Researcher: A tyrosine on one of the target's helices sits amid the binding site, with arginines nearby. The target is a thiamine phosphate synthase/TenI domain-containing protein from Sphingomonadaceae.

Its sequence is: MANLNRNIDPRRHAWLMTDPRIDDALFATLRALPPGAGVVFRHYDLSRGERHRLFLRVRRLAQARGLRISAGGGLPGAPAHGGPRAATYPVHDRRQAVAARRAGATWLFVSPVHATRSHPGTTPLGIRRAVALAQGGGGRRVALGGMTAARWLRLRYYGFDGWAAIDGLTAR

The starting 72-residue minibinder is: MKSEEELFKAFKKYVKEYAKNYKEMKKEDGEFTAEEILKIMESRLKENPDNRDFYKLLLKYKKEVLEELKKK

Co-folded model of the target and the binder:
């Protein structure tokens, strides 16, 4: 049994959820992530060609730095985020947790765990429901929504192998 | 294999760390009773065969673990 309070770098268990608002900081943020961290490429409001070109740049940097990568929207050359055979899978309830395991997803992104300033009108799952969705075998579980390194260091005891953030990982 | 004494010392440390983490979570949310946390601990240990010794100790010392969770 490893001592969960020692020699753990929370950034090696973090996933960046890309967002247009990090625009100029995107590549600085990716360069600051250590090997073993991940990125979910989103940027859905770009044109198809612009999105693909940006993805290729992000993928090149992720590969050079040993970062995991997945993409929403079915981009060529990326493991998918969501859908059949997805590598990473969004989970907001028990039905989606079952679907993610049926898809064979390696990473289940349980969200939203906490209230966030980004979506103040959205009701979070709360810790109880998030932990319940994280229980059971299969895949690794990532906590998303109002997450910090400190919150993940606590939640890792209850079935969370990682954490994800939009704003909380942006280099400034 | 480590001695029973060494195993029990490691188990007590694990319980104290778990209880410390529970108390920090309780300050933020308060969603779980100590009894519910004990069930989560049991499920976590059961799910990985490498945790069998701790799982057996948890079953044996449930009352003491619960007391540690309720401290403060």

Modeller: All structures and outcomes here come from a structural model and remain unverified predictions. The target's Tyr158 meets the binder's Tyr18, Asn21, Met25, Ile37 and Ile40. Mutations are always in the binder, and the partners we name belong to the target. Each trial modifies the template, the best design so far.

Researcher: First comes E36D/I40M. In helix 2, Glu36 forms a salt bridge with Arg128, and Ile40 rests against Tyr158.

Modeller: It ranks far worse, with no reliable binding pose. A shorter acid or a more flexible hydrophobic chain could be responsible.

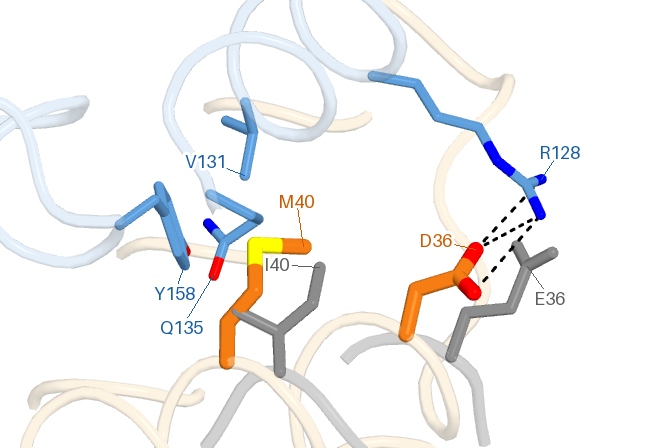
E36D/I40M near Arg128 and Tyr158, with old side chains gray, new ones orange and target residues blue. Dashes in these pictures mark polar contacts in a single prediction; a bond that most other predictions lack is treated as absent in the text.

Researcher: What about R44H? Arg44, also in helix 2, touches Gly159 and lies near the like-charged Arg141.

Modeller: The ranking hardly moves. Histidine contacts Tyr157 and Gly159, and removing the repulsion brings no evident gain.

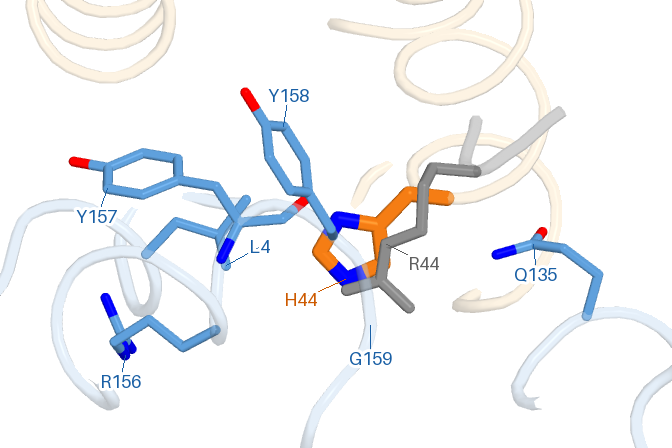
R44H near Tyr157 and Gly159.

Researcher: And N21S? In helix 1, Asn21 hydrogen-bonds to Tyr158 and the Arg154 backbone, and touches Arg154 and Tyr157.

Modeller: The predicted effect is neutral. Serine retains only the backbone hydrogen bond, which may be the part that matters.

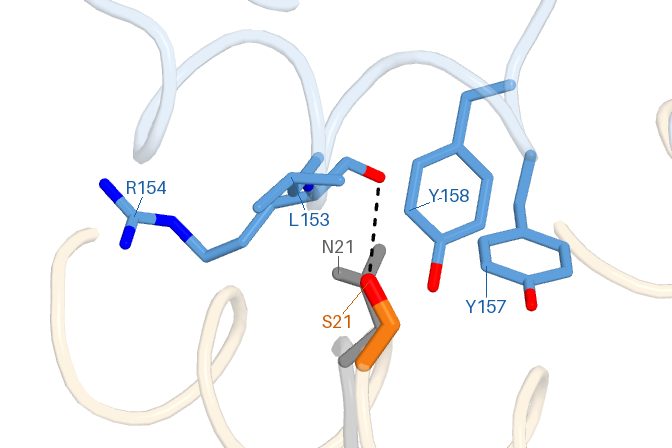
N21S near Arg154 and Tyr158.

Researcher: N21K/E31Q/R44G changes Asn21 and Arg44 along with loop residue Glu31, which touches Arg128 and hydrogen-bonds to it through its own backbone.

Modeller: This is expected to reduce affinity, and the pose becomes uncertain. Lysine beside Arg154, a lost acid or glycine loosening helix 2 could each contribute.

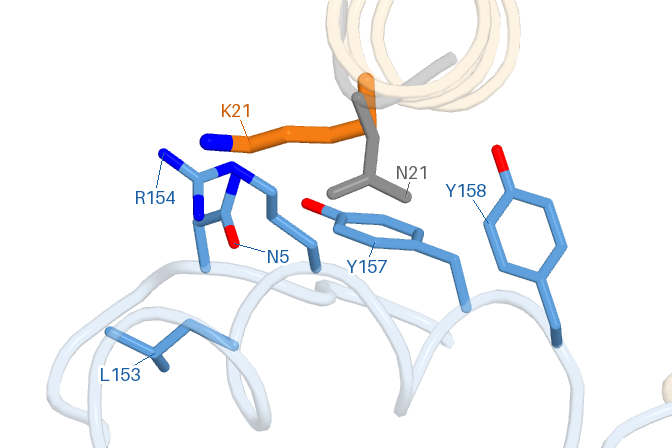
N21K near Arg154 and Tyr157.

Researcher: E28V replaces the helix 1 glutamate that pairs with Arg151 and Arg154. What follows?

Modeller: It ranks about level. Valine finds no lasting partner, while the binder's Met25 gains Ile127. Those salt bridges seem dispensable here.

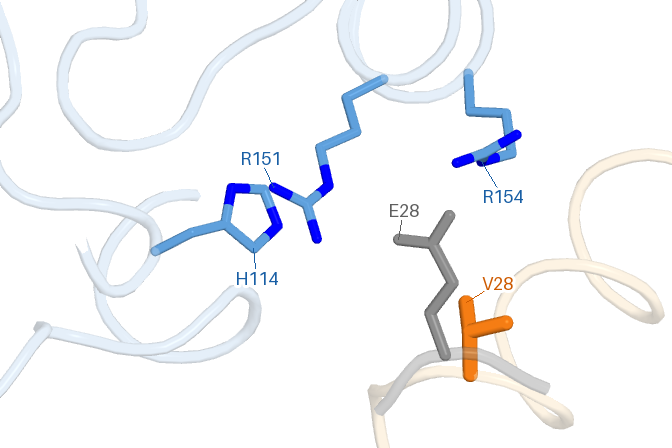
E28V near Arg151 and Arg154.

Researcher: E28Y/E47L replaces that glutamate and also helix 2's Glu47, which pairs with Arg141.

Modeller: The predicted effect is strongly negative, and no dependable pose emerges. Since Glu28 could be replaced before, I suspect the loss of Glu47, though tyrosine may also fit poorly.

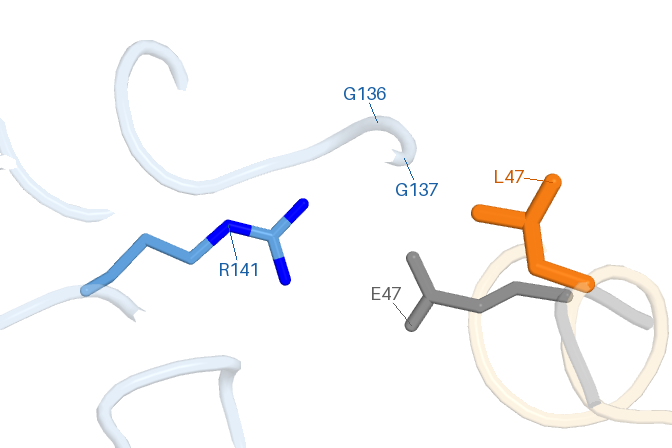
E47L, laid onto the earlier design's pose, near Arg141.

Researcher: N51Y/F54L? Loop residue Asn51 grazes Met1, and Phe54 in helix 3 has no consistent partner.

Modeller: Predicted affinity is essentially unchanged. Neither replacement settles against the target, which probably explains the indifference.

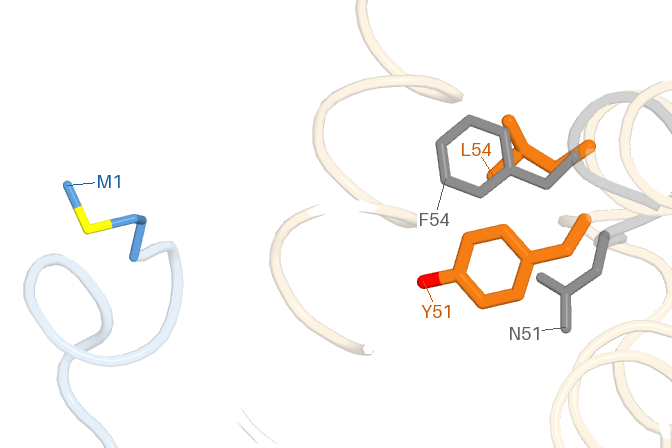
N51Y/F54L near Met1.

Researcher: E17G removes a helix 1 side chain that brushes Leu4, Asn5 and Tyr157.

Modeller: It ranks better and becomes the template. Glycine itself makes little contact, but the binder's Tyr18 gains Leu4 and Met25 gains Ile127. Removing the side chain may let the target's N-terminal loop approach.

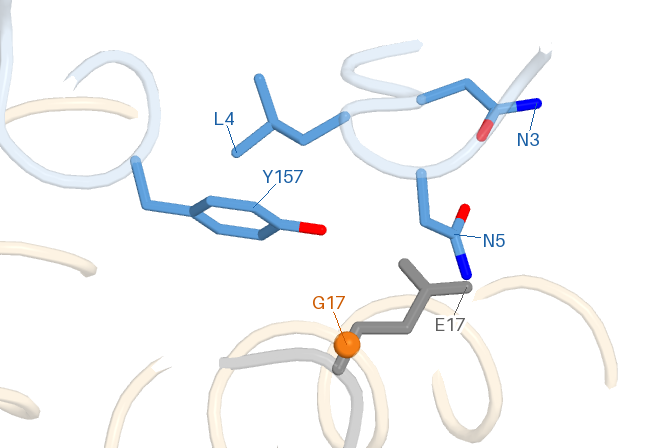
E17G near Leu4, Asn5 and Tyr157.

Researcher: How does E28D/E36N fare? Glu28 now pairs with Arg154, and Glu36 with Arg128.

Modeller: The predicted effect is negative. Asp28 only skims Ile127, Asn36 has no stable partner, and Glu47 loses Arg141. Losing salt bridges across the site may be more than it tolerates.

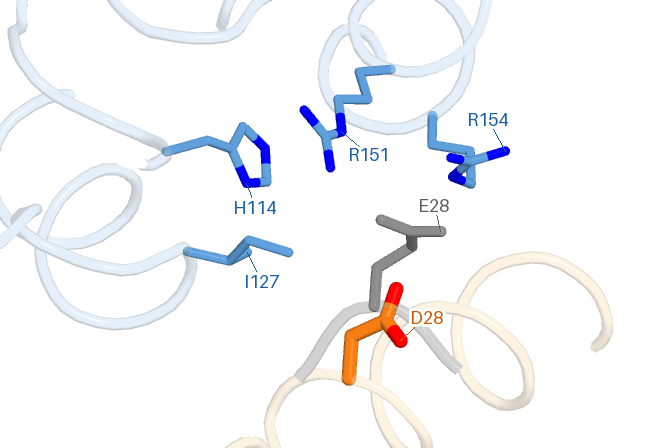
E28D near Ile127 and Arg154.

Researcher: Next is Y14L/R44V. Tyr14 in helix 1 lies against Ala2 and Leu4. Arg44 still neighbours Arg141 and Gly159, and now pairs with Asp161.

Modeller: The pair is expected to enhance affinity and joins the template. Leu14 keeps Leu4, and Val44 meets Tyr158. Added hydrophobic contact might help, as charge removal with histidine did not, but neither mutation is isolated.

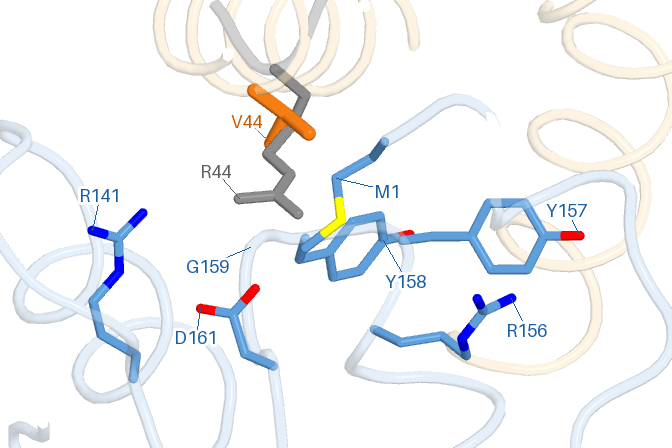
R44V near Arg141 and Tyr158.

Researcher: K13E/Y22R/S43N? In helix 1, Lys13 grazes Asn5 and Tyr22 grazes Tyr158. In helix 2, Ser43 hydrogen-bonds to Gln135.

Modeller: This ranks far better, so all three are carried forward. Each keeps its predecessor's contact, while Met25 gains Leu155 and Glu28 touches Arg151. Helix 1 may sit more snugly, but the contacts don't explain so large a gain.

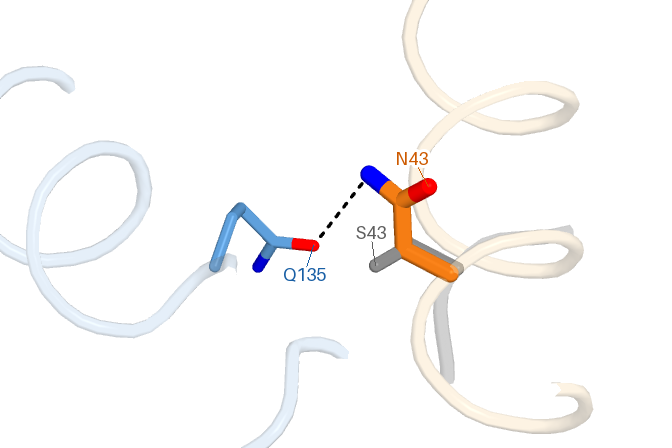
S43N near Gln135.

Researcher: E36F/F54V alters Arg128's partner and Phe54, which now rests on Ala2.

Modeller: It is expected to reduce affinity sharply, and the model cannot place the binder confidently. Phenylalanine cannot form the salt bridge, and the smaller valine might weaken the binder's own packing.

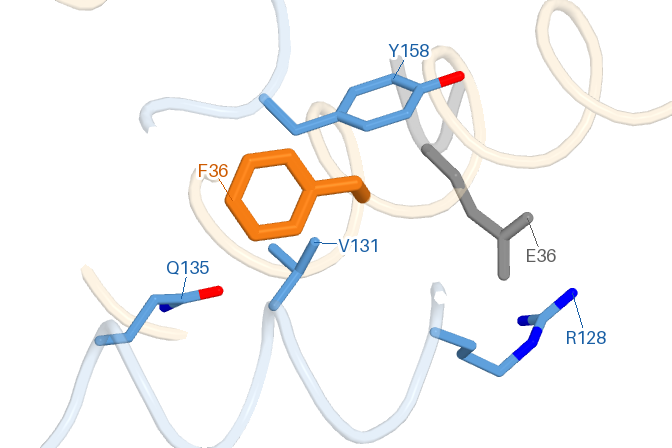
E36F near Arg128 and Val131.

Researcher: Then N21D/E36D/E47R, at Asn21's hydrogen bonds and the salt bridges to Arg128 and Arg141?

Modeller: It ranks much worse. Asp36 keeps Arg128, and Asp21 pairs with Arg154 but loses its backbone. Arg47 puts positive charge beside Arg141, and Met25 loses Ile127, Arg154 and Leu155. Repulsion and lost packing plausibly outweigh the new pairing.

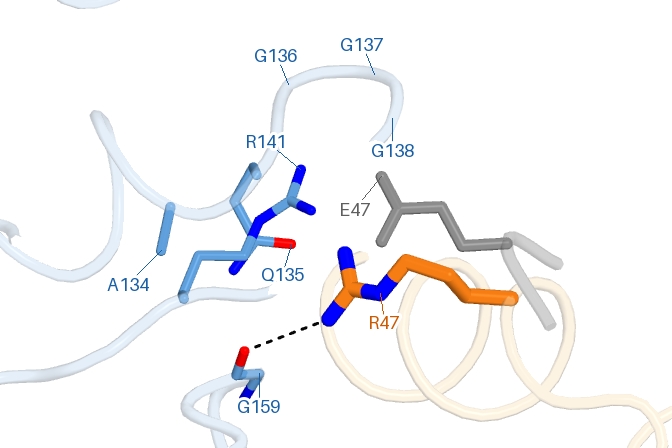
E47R near Arg141 and Gly159.

Researcher: N21L/I40F changes Asn21 again, plus Ile40, now against Val131 and Tyr158.

Modeller: The predicted effect is negative. Leu21 still touches Arg154, Tyr157 and Tyr158, but without hydrogen bonds. Phe40 adds Gln135, while Met25 loses Leu155 and Glu28 loses Arg151. The missing backbone bond or the added bulk may be the cause.

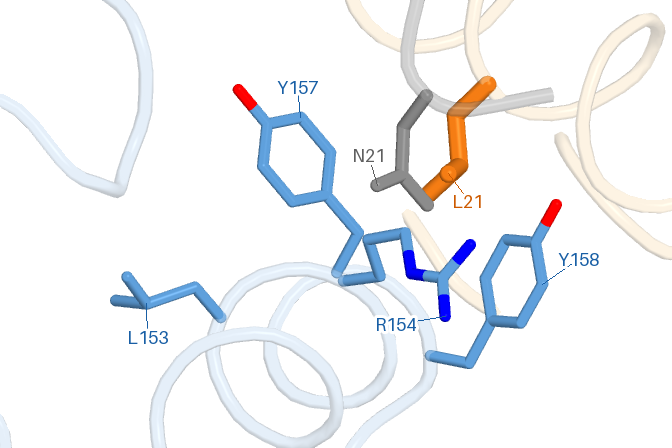
N21L near Arg154, Tyr157 and Tyr158.

Researcher: R22L/E28S? Arg22 lightly touches Tyr158, and Glu28 pairs with Arg151 and Arg154.

Modeller: A large reduction in affinity is expected. Leu22 keeps the light touch, Ser28 has no steady partner, and Met25 loses Leu155. Valine also gave up those salt bridges, without penalty on an earlier template, so the contacts leave this unexplained.

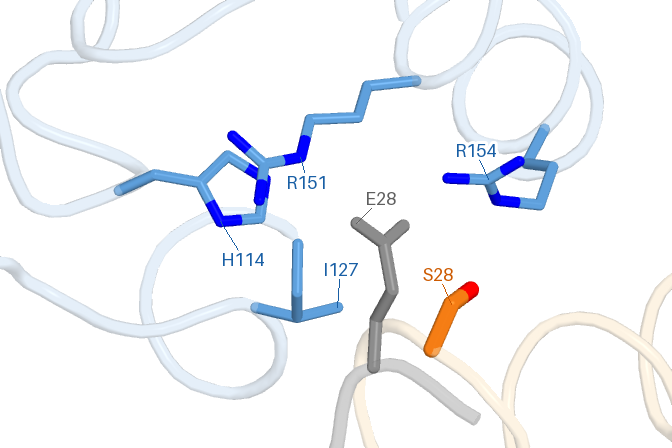
E28S near Arg151 and Arg154.

Researcher: And E28F, replacing the same arginine-paired glutamate by itself?

Modeller: It ranks about the same, and the template stays. The ring lies against Arg154, perhaps compensating for the salt bridges, though Met25 loses Leu155.

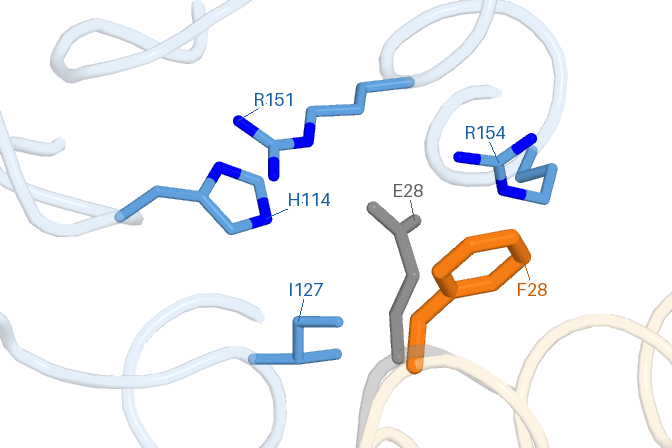
E28F near Arg151 and Arg154.

Researcher: Which design is best overall?

Modeller: The one carrying K13E/Y14L/E17G/Y22R/S43N/R44V. It ranks far better than the start, with a confidently predicted interface.

Its sequence is: MKSEEELFKAFKELVKGYAKNRKEMKKEDGEFTAEEILKIMENVLKENPDNRDFYKLLLKYKKEVLEELKKK

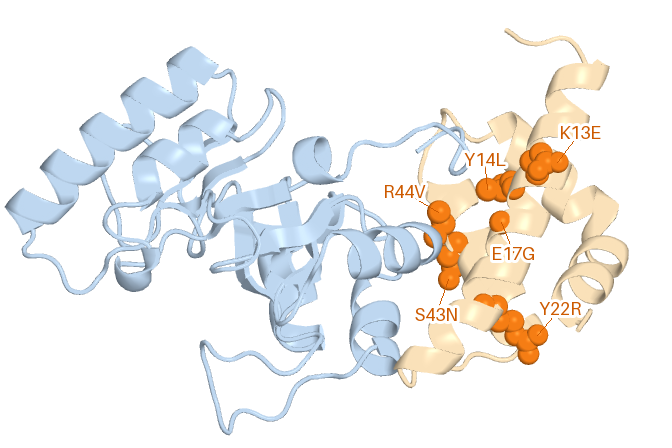
The final complex, with the target pale blue, the binder pale orange and side chains that differ from the start as orange spheres.

Researcher: What does this target want from a binder?

Modeller: The predictions favor hydrophobic packing around the target's Tyr158 and neighbouring Ile127, Val131 and Leu155, supplied by the binder's Tyr18, Met25, Phe32, Ile37 and Ile40. They also favor glycine at 17, with Leu14 and Tyr18 against Leu4, and a small polar residue at 21 that hydrogen-bonds to the Arg154 backbone.

Around that patch, they favor Glu36 facing Arg128 and Glu47 facing Arg141. Every variant changing either ranks worse, though always alongside other mutations. Position 28 is more permissive, accepting valine or phenylalanine as single mutations. Glu13, Arg22 and Asn43 are favored as a group, and Leu14 and Val44 as a pair. On the same predictions, it is best to avoid positive charge facing the arginines, added bulk at 21 or 40, and changes that pull Met25 away from several of its partners.